Engineer: The binder covers a largely hydrophobic helical surface of a bacterial cytokinin riboside 5'-monophosphate phosphoribohydrolase, with charged residues around the edge.

The target sequence is MDRQFLIDDFKIGEAWRLFRIMGEFVEGIETLHDVGPSVTIFGSARIKPDNPIYKKTETLAALFVKNKFSVITGGGGGVMEAANKGAAKAGGISIGLNIILPFEQKPNPFANIKVDFKYFFIRKFMFIKYAAAYIIMPGGFGTMDELFEAVTLIQTQRIKPFPLILVGSDYWTGLIDWIKDKLLAEKRISPEDLEILQIMDEPDEIVKAVERIIIL

The starting 90-residue minibinder is GRSEIYKKILKMAKDLLKEMDPDDKELFFELIDEFEKSDDEEEKEALLMMMALIVFKAFLKKYFKGDEEFFEFFDEFIEEMYEIVEEMLR

Modelled complex:
């Protein structure tokens, strides 16, 4: 279906906004349904290729591809670029789910499948629906937003659990300690809720952990 | 134009006929008749929207068959969209 054509012809009133929403779901679902098991990789949008996190992300994405996973990112720079680059160079499916804004991001050049979204929530749906796991590299508030949205959805049983892997114990241990010392200690969450989050460091162990859960 | 969108909806519907519930399929063909008879541009837009919703529901059934959590979410979404289109017809 030509989603862009439908949007252009029906962009009046609020009812036609919902028709455009249907078109983005159709395009996203048709594109992503057949890409096989996928991991979604989030992290800093600002790091450069000489940064150790960039190189680690590139390596990790390549390992996922070599183990028959497709790689999904938000299509931007930094960690997203590194993940798309690693996946593409390993000969795999490298997916960018881009957001279209008038003043904004230039998609990285390494995604070999690209889907463009005007509506943020449809893009977030695709991140969650097609992820066998979330891989969370060090990042800022946007990374935290994606992390805690997934945590909340799993905690409230709105989706089936999947692995949320925080990569880099040096970066993430402070957050986990704070969650334990405040949220768990004050009984704002249960001990089971904390098990949603896993900290790992080594790329080969991360890939094996994701593989084990998918098989089960 | 609307004629091109209508043709695309019919083409997509043809590929999804086996996915449509019997009641939805019957309604879809009634909407085709109403669309082709109508001289009212606002009515034609609402009819086209209803046809698109039926096709979208069939599309979702094709891709989410056996995924009850996501199918139930989209059933509620589609029901809300029907309500909006019905308000357009008032």

How do they fit together?

Analyst: Binder helices 3 and 4 supply most of the contact, covering the target from Ala15 to His33, along with its Phe125 and Lys129. All structures and binding outcomes here are computed, not measured. Each variant is compared with the incumbent, the best design so far.

Engineer: Binder Met12 packs on target Val26, and binder Asp67 forms a salt bridge with target Lys129. I only have budget for improvements. Does Met12→Lys with Asp67→Glu qualify?

Analyst: It qualifies; predicted binding goes up, making this the incumbent. Lys12 forms a salt bridge with target Glu30, Glu67 keeps the one to Lys129, and binder Ile5 gains contact with target Phe19. The new charge pair plausibly helps, though neither mutation is isolated.

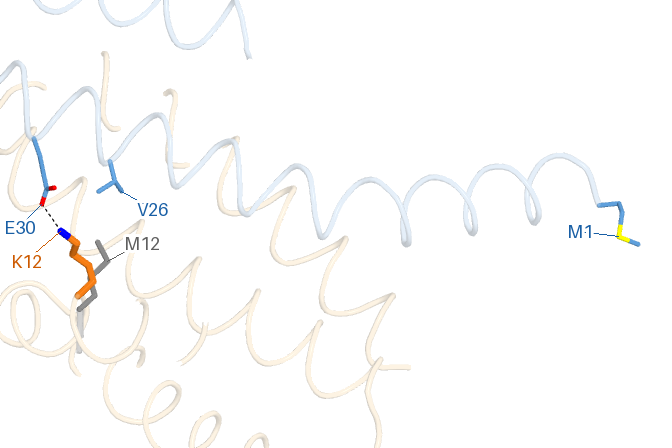
Met12→Lys near target Met1, Val26 and Glu30, with the old side chain gray, the new one orange and target residues blue. In every panel, a dashed line is a polar contact in that particular model; the discussion ignores those that don't recur across predictions.

Engineer: Tyr63 lies against target Ile29, Glu30 and His33, while Glu69 grazes target Lys160. Do Tyr63→Thr and Glu69→Asp weaken or strengthen the grip?

Analyst: They weaken the predicted grip. Thr63 gains a backbone hydrogen bond to His33 but loses Glu30, and Asp69 has no steady partner. Binder Phe64 shifts from target Phe125 toward His33. Threonine may be too short to replace the ring.

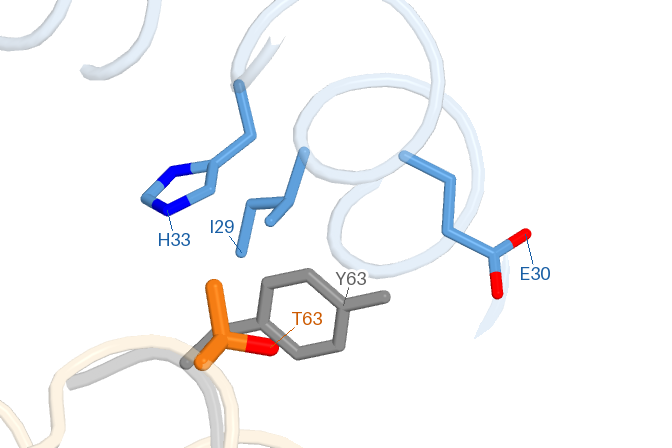
Tyr63→Thr beside target Ile29, Glu30 and His33.

Engineer: What's the verdict on Ile5→Met, Lys12→Ile and Met88→Thr? Ile5 touches target Trp16 and Phe19, Lys12 pairs with Glu30, and Met88 rests on target Lys11.

Analyst: Unfavourable, with weaker predicted binding. Met5 keeps both aromatic partners, but Ile12 and Thr88 make no lasting contact. Losing the salt bridge probably contributes.

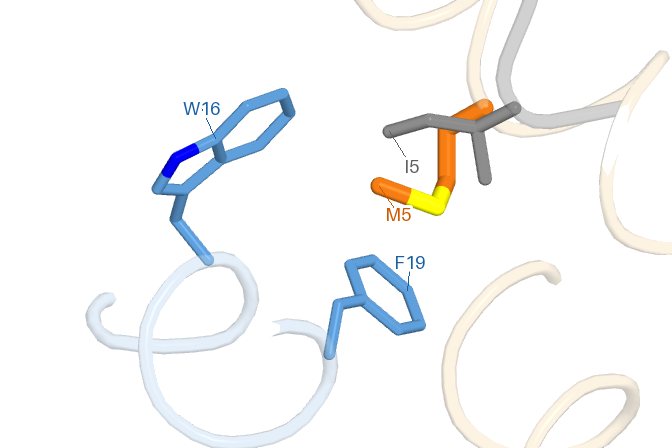
Ile5→Met beside target Trp16 and Phe19.

Engineer: Tyr63 covers target Ile29, Glu30 and His33, Glu69 brushes Lys160, and Glu87's contact is a backbone hydrogen bond with Lys11. Would Tyr63→Phe, Glu69→Ser and Glu87→Met leave binding unaffected?

Analyst: No, predicted binding drops. Phe63 loses Glu30, Ser69 sits clear of the target, and Met87 trades its hydrogen bond for packing on target Arg3 and Ile7. Tyrosine's hydroxyl may provide useful reach.

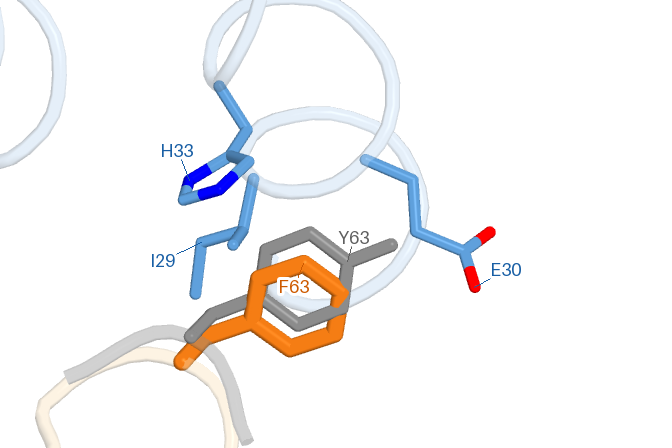
Tyr63→Phe with target Ile29, Glu30 and His33.

Engineer: Leu48 touches target Phe19, Met49 touches Ala15, Leu18 and Phe19, and Phe74 meets Phe25 and Phe125. Do Leu48→Phe, Met49→Tyr and Phe74→Met earn a place?

Analyst: They don't; modelled binding goes down. Phe48 keeps Phe19, but Tyr49 loses Leu18 and Met74 loses Phe125. Binder Ile5, Phe77 and Met88 also shed contacts, suggesting that the new shapes disturb neighbouring packing.

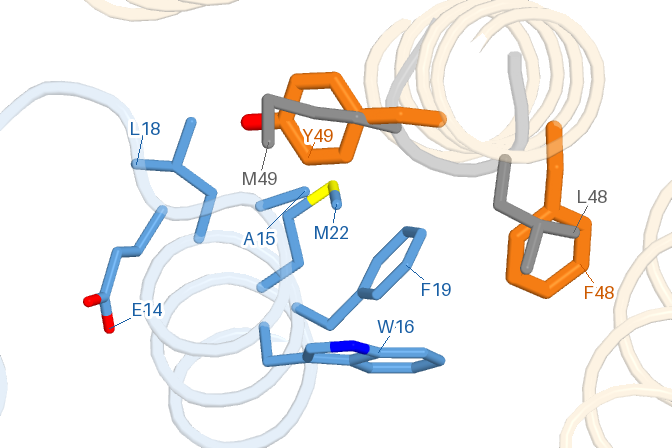
Met49→Tyr and Leu48→Phe near target Ala15, Leu18 and Phe19.

Engineer: Leu53 sits on target Met22, Phe56 spans Met22, Phe25 and Val26, and Phe74 meets Phe25 and Phe125. How do Leu53→Thr, Phe56→Leu and Phe74→Tyr affect the grip?

Analyst: They weaken it greatly in the prediction, leaving no reliable pose. Shrinking two central side chains while adding a hydroxyl to another may spoil the hydrophobic fit.

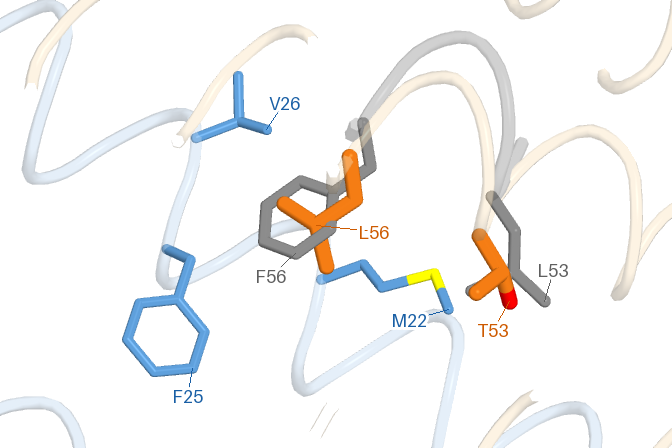
Phe56→Leu and Leu53→Thr near target Met22, Phe25 and Val26.

Engineer: And the verdict on Glu67→Leu with Phe74→Leu? Glu67 pairs with target Lys129, and Phe74 bridges Phe25 and Phe125.

Analyst: Very unfavourable for predicted binding, and the binder's placement becomes uncertain. Leucine can supply neither the charge nor the broad ring, and either loss could matter.

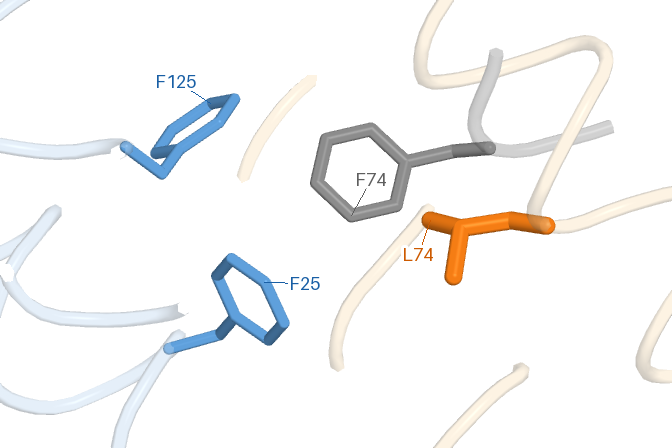
Phe74→Leu beside target Phe25 and Phe125, with the variant overlaid on the earlier design's pose.

Engineer: Phe56 covers target Met22, Phe25 and Val26; Tyr63 covers Ile29, Glu30 and His33; Phe64 covers Ile29, Phe125 and Lys129. Is binding indifferent to Phe56→Leu, Tyr63→Phe and Phe64→Tyr?

Analyst: No, it is predicted to fall sharply, with no trustworthy arrangement to inspect. Both variants containing Leu56 fare badly, which hints that the centre needs the larger ring.

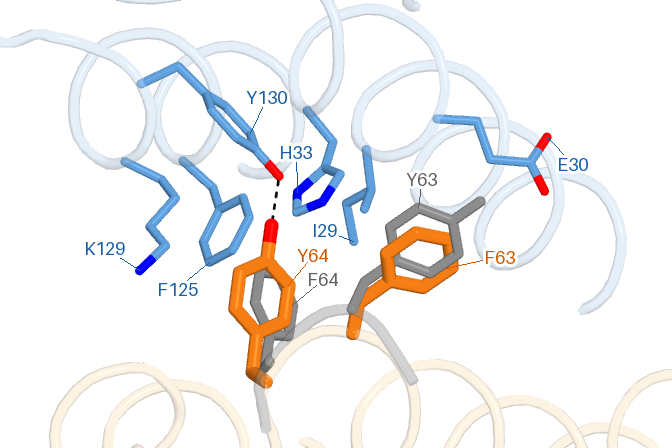
Phe64→Tyr and Tyr63→Phe near target Ile29, His33, Phe125 and Lys129.

Engineer: Ala52 nestles against target Phe19 and Met22, and Tyr63 against Ile29, Glu30 and His33. Are Ala52→Glu and Tyr63→His worth the budget?

Analyst: They aren't; predicted binding plunges, and no convincing complex emerges. A charge pressed into a hydrophobic patch is a likely cost, though histidine may share the blame.

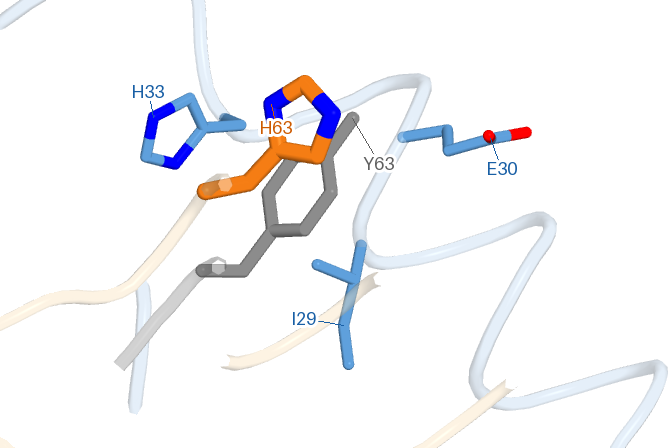
Tyr63→His near target Ile29, Glu30 and His33, with the variant superimposed on the earlier design's pose.

Engineer: Arg2 and Val85 have no steady target partners, while Met49 touches target Ala15, Leu18 and Phe19. Do Arg2→Leu, Met49→Leu and Val85→Ala loosen or tighten the grip?

Analyst: They tighten the predicted grip, and all three join the incumbent. Leu2 packs on target Trp16, Leu49 keeps Leu18 and Phe19 but releases Ala15, and Ala85 stays out of contact. Extra hydrophobic cover on the tryptophan may explain the gain.

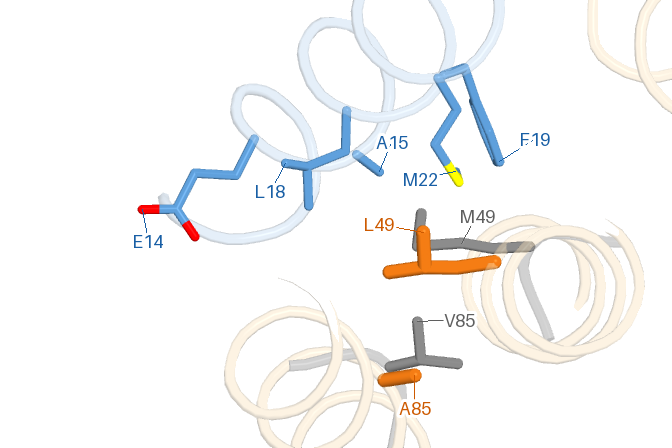
Met49→Leu and Val85→Ala, with target Ala15, Leu18, Phe19 and Met22.

Engineer: Ile5 touches target Trp16 and Phe19, Phe59 lies over Val26, Ile29 and Glu30, and Phe74 meets Phe25 and Phe125. What's the call on Ile5→Leu, Phe59→His and Phe74→Leu?

Analyst: Unfavourable, with much weaker predicted binding. Leu5 and His59 keep their partners, and His59 even adds a hydrogen bond to Glu30, but Leu74 loses Phe25. That bond apparently cannot offset poorer hydrophobic packing.

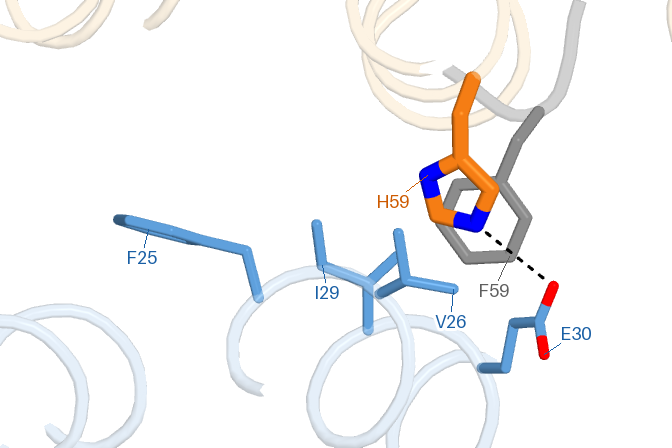
Phe59→His beside target Phe25, Val26, Ile29 and Glu30.

Engineer: Glu45 hydrogen-bonds to target Trp16, Phe59 covers Val26, Ile29 and Glu30, and Phe70 touches Phe125 and Lys129. Would Glu45→Asp, Phe59→Met and Phe70→Leu leave binding as it is?

Analyst: No, computed binding drops steeply. Asp45 only skims target Ala15, Trp16 and Phe19, Met59 loses Glu30, and Leu70 loses Lys129. Each replacement seems to lack the original's reach or breadth.

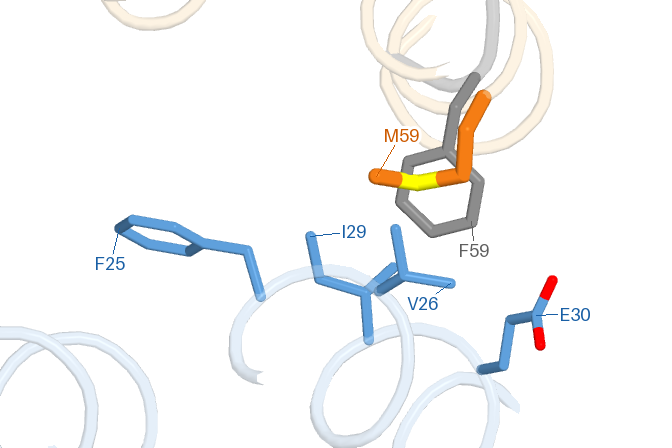
Phe59→Met with target Phe25, Val26, Ile29 and Glu30.

Engineer: Ile5 rests on target Trp16 and Phe19, and Leu49 on Leu18 and Phe19. Does Ile5→Met with Leu49→His make the cut?

Analyst: It doesn't; predicted binding declines. Met5 loses Trp16, while His49 keeps its partners and adds packing and a backbone hydrogen bond with target Ala15. As Tyr49 also suggests, a polar ring may suit this greasy spot poorly.

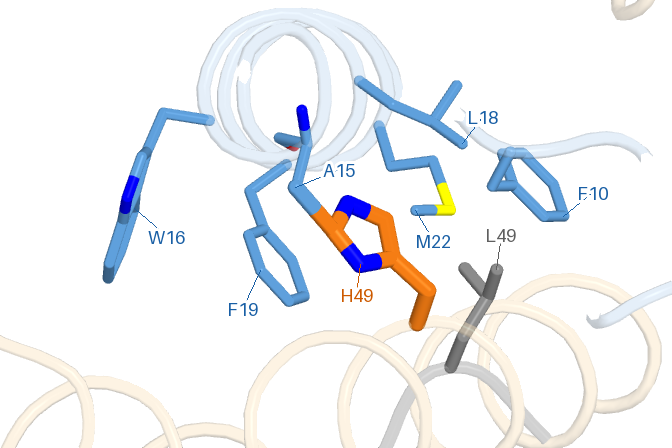
Leu49→His near target Ala15, Leu18 and Phe19.

Engineer: Lys12 pairs with target Glu30, Ala52 touches Phe19 and Met22, and Phe70 touches Phe125 and Lys129. Which way do Lys12→His, Ala52→Phe and Phe70→Gln move the grip?

Analyst: They weaken it in the model. His12 and Gln70 retain only glancing contacts. Phe52 keeps alanine's partners, but binder Glu45 loses its hydrogen bond to Trp16, perhaps because the added bulk shifts the helix.

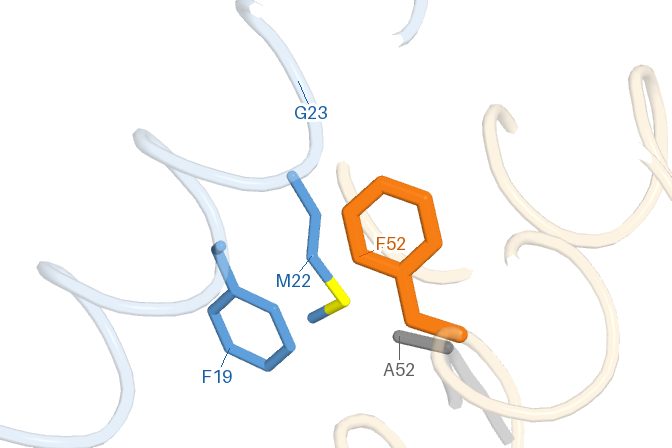
Ala52→Phe beside target Phe19, Met22 and Gly23.

Engineer: What about Ala52→Lys, Phe64→Asn and Met81→Glu? Ala52 touches target Phe19 and Met22, Phe64 touches Ile29, Phe125 and Lys129, and Met81 touches Leu18 and Met22.

Analyst: Strongly unfavourable for predicted binding, with no dependable docking. Polar or charged groups would have to give up water to face this largely hydrophobic surface, probably with little in return.

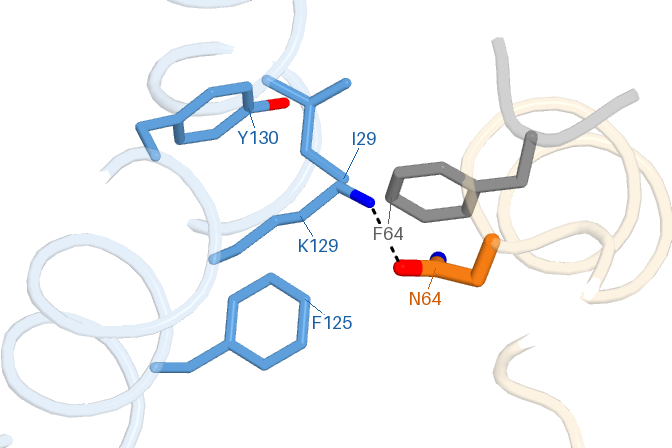
Phe64→Asn near target Ile29, Phe125, Lys129 and Tyr130.

Engineer: Leu48 packs on target Phe19, and Phe64 on Ile29, Phe125 and Lys129. Is it true that Leu48→Glu with Phe64→Trp makes no difference?

Analyst: No, predicted binding falls a long way. Trp64 keeps its partners, but Glu48 scarcely reaches Phe19. Binder Ile5 and Glu45 lose target Trp16, and Leu49 loses Leu18. The new charge may unsettle that end, though tryptophan's bulk could contribute.

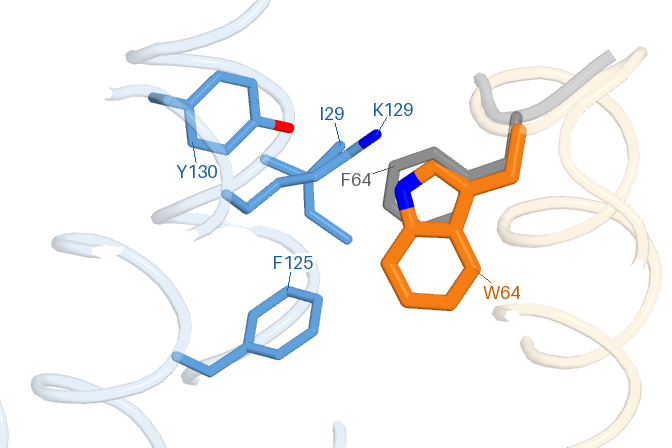
Phe64→Trp with target Ile29, Phe125, Lys129 and Tyr130.

Engineer: Phe64 contacts target Ile29, Phe125 and Lys129, Lys65 has no steady partner, and Glu67 pairs with Lys129. Do Phe64→Leu, Lys65→Glu and Glu67→Asp qualify?

Analyst: They qualify; predicted binding rises, and all three carry forward. Leu64 touches only Lys129, Glu65 has no lasting contact, and Asp67 keeps the salt bridge. Binder Glu69 now packs on target Ile159. With Leu64 covering less, the contacts don't clearly explain the improvement.

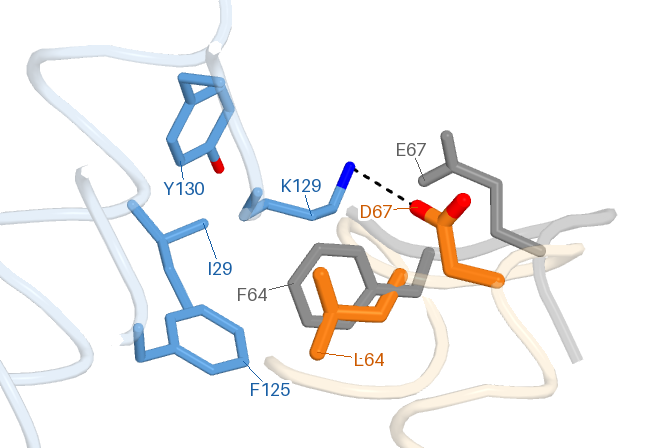
Phe64→Leu and Glu67→Asp near target Ile29, Phe125, Lys129 and Tyr130.

Engineer: Which design is best overall?

Analyst: That last variant, which has a confidently modelled interface and far better predicted binding than the start. It carries Arg2→Leu, Met12→Lys, Met49→Leu, Phe64→Leu, Lys65→Glu and Val85→Ala, with position 67 back to aspartate.

Its sequence is GLSEIYKKILKKAKDLLKEMDPDDKELFFELIDEFEKSDDEEEKEALLLMMALIVFKAFLKKYLEGDEEFFEFFDEFIEEMYEIAEEMLR

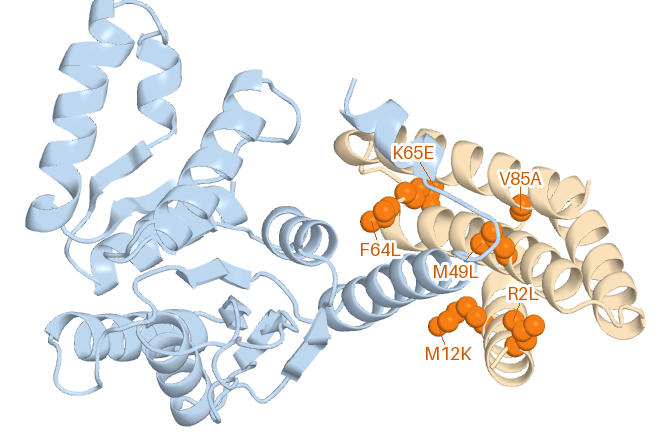
The whole final complex, with the target pale blue, the binder pale orange and side chains that differ from the start as orange spheres.

Engineer: So what does this target want from a binder?

Analyst: The predictions favor broad hydrophobic cover with charge pairs at the edges, although mutations come in groups, so individual preferences are inferences. Binder Phe56, Phe59, Tyr63, Phe70 and Phe74 lay rings over target Met22, Phe25, Val26, Ile29 and Phe125. Binder Leu2, Ile5, Leu48, Leu49, Leu53 and Met81 supply nonpolar packing around target Trp16, Leu18, Phe19 and Met22. Position 52 appears best kept small, and leucine serves at 64.

Around the rim, the predictions favor binder Lys12 opposite target Glu30, either acid at 67 opposite target Lys129, and Glu45 reaching target Trp16. They argue against charges at binder positions 48, 52 and 81, polar rings at 49, shrinking the central aromatics, and trading hydrophobic fit for an extra hydrogen bond.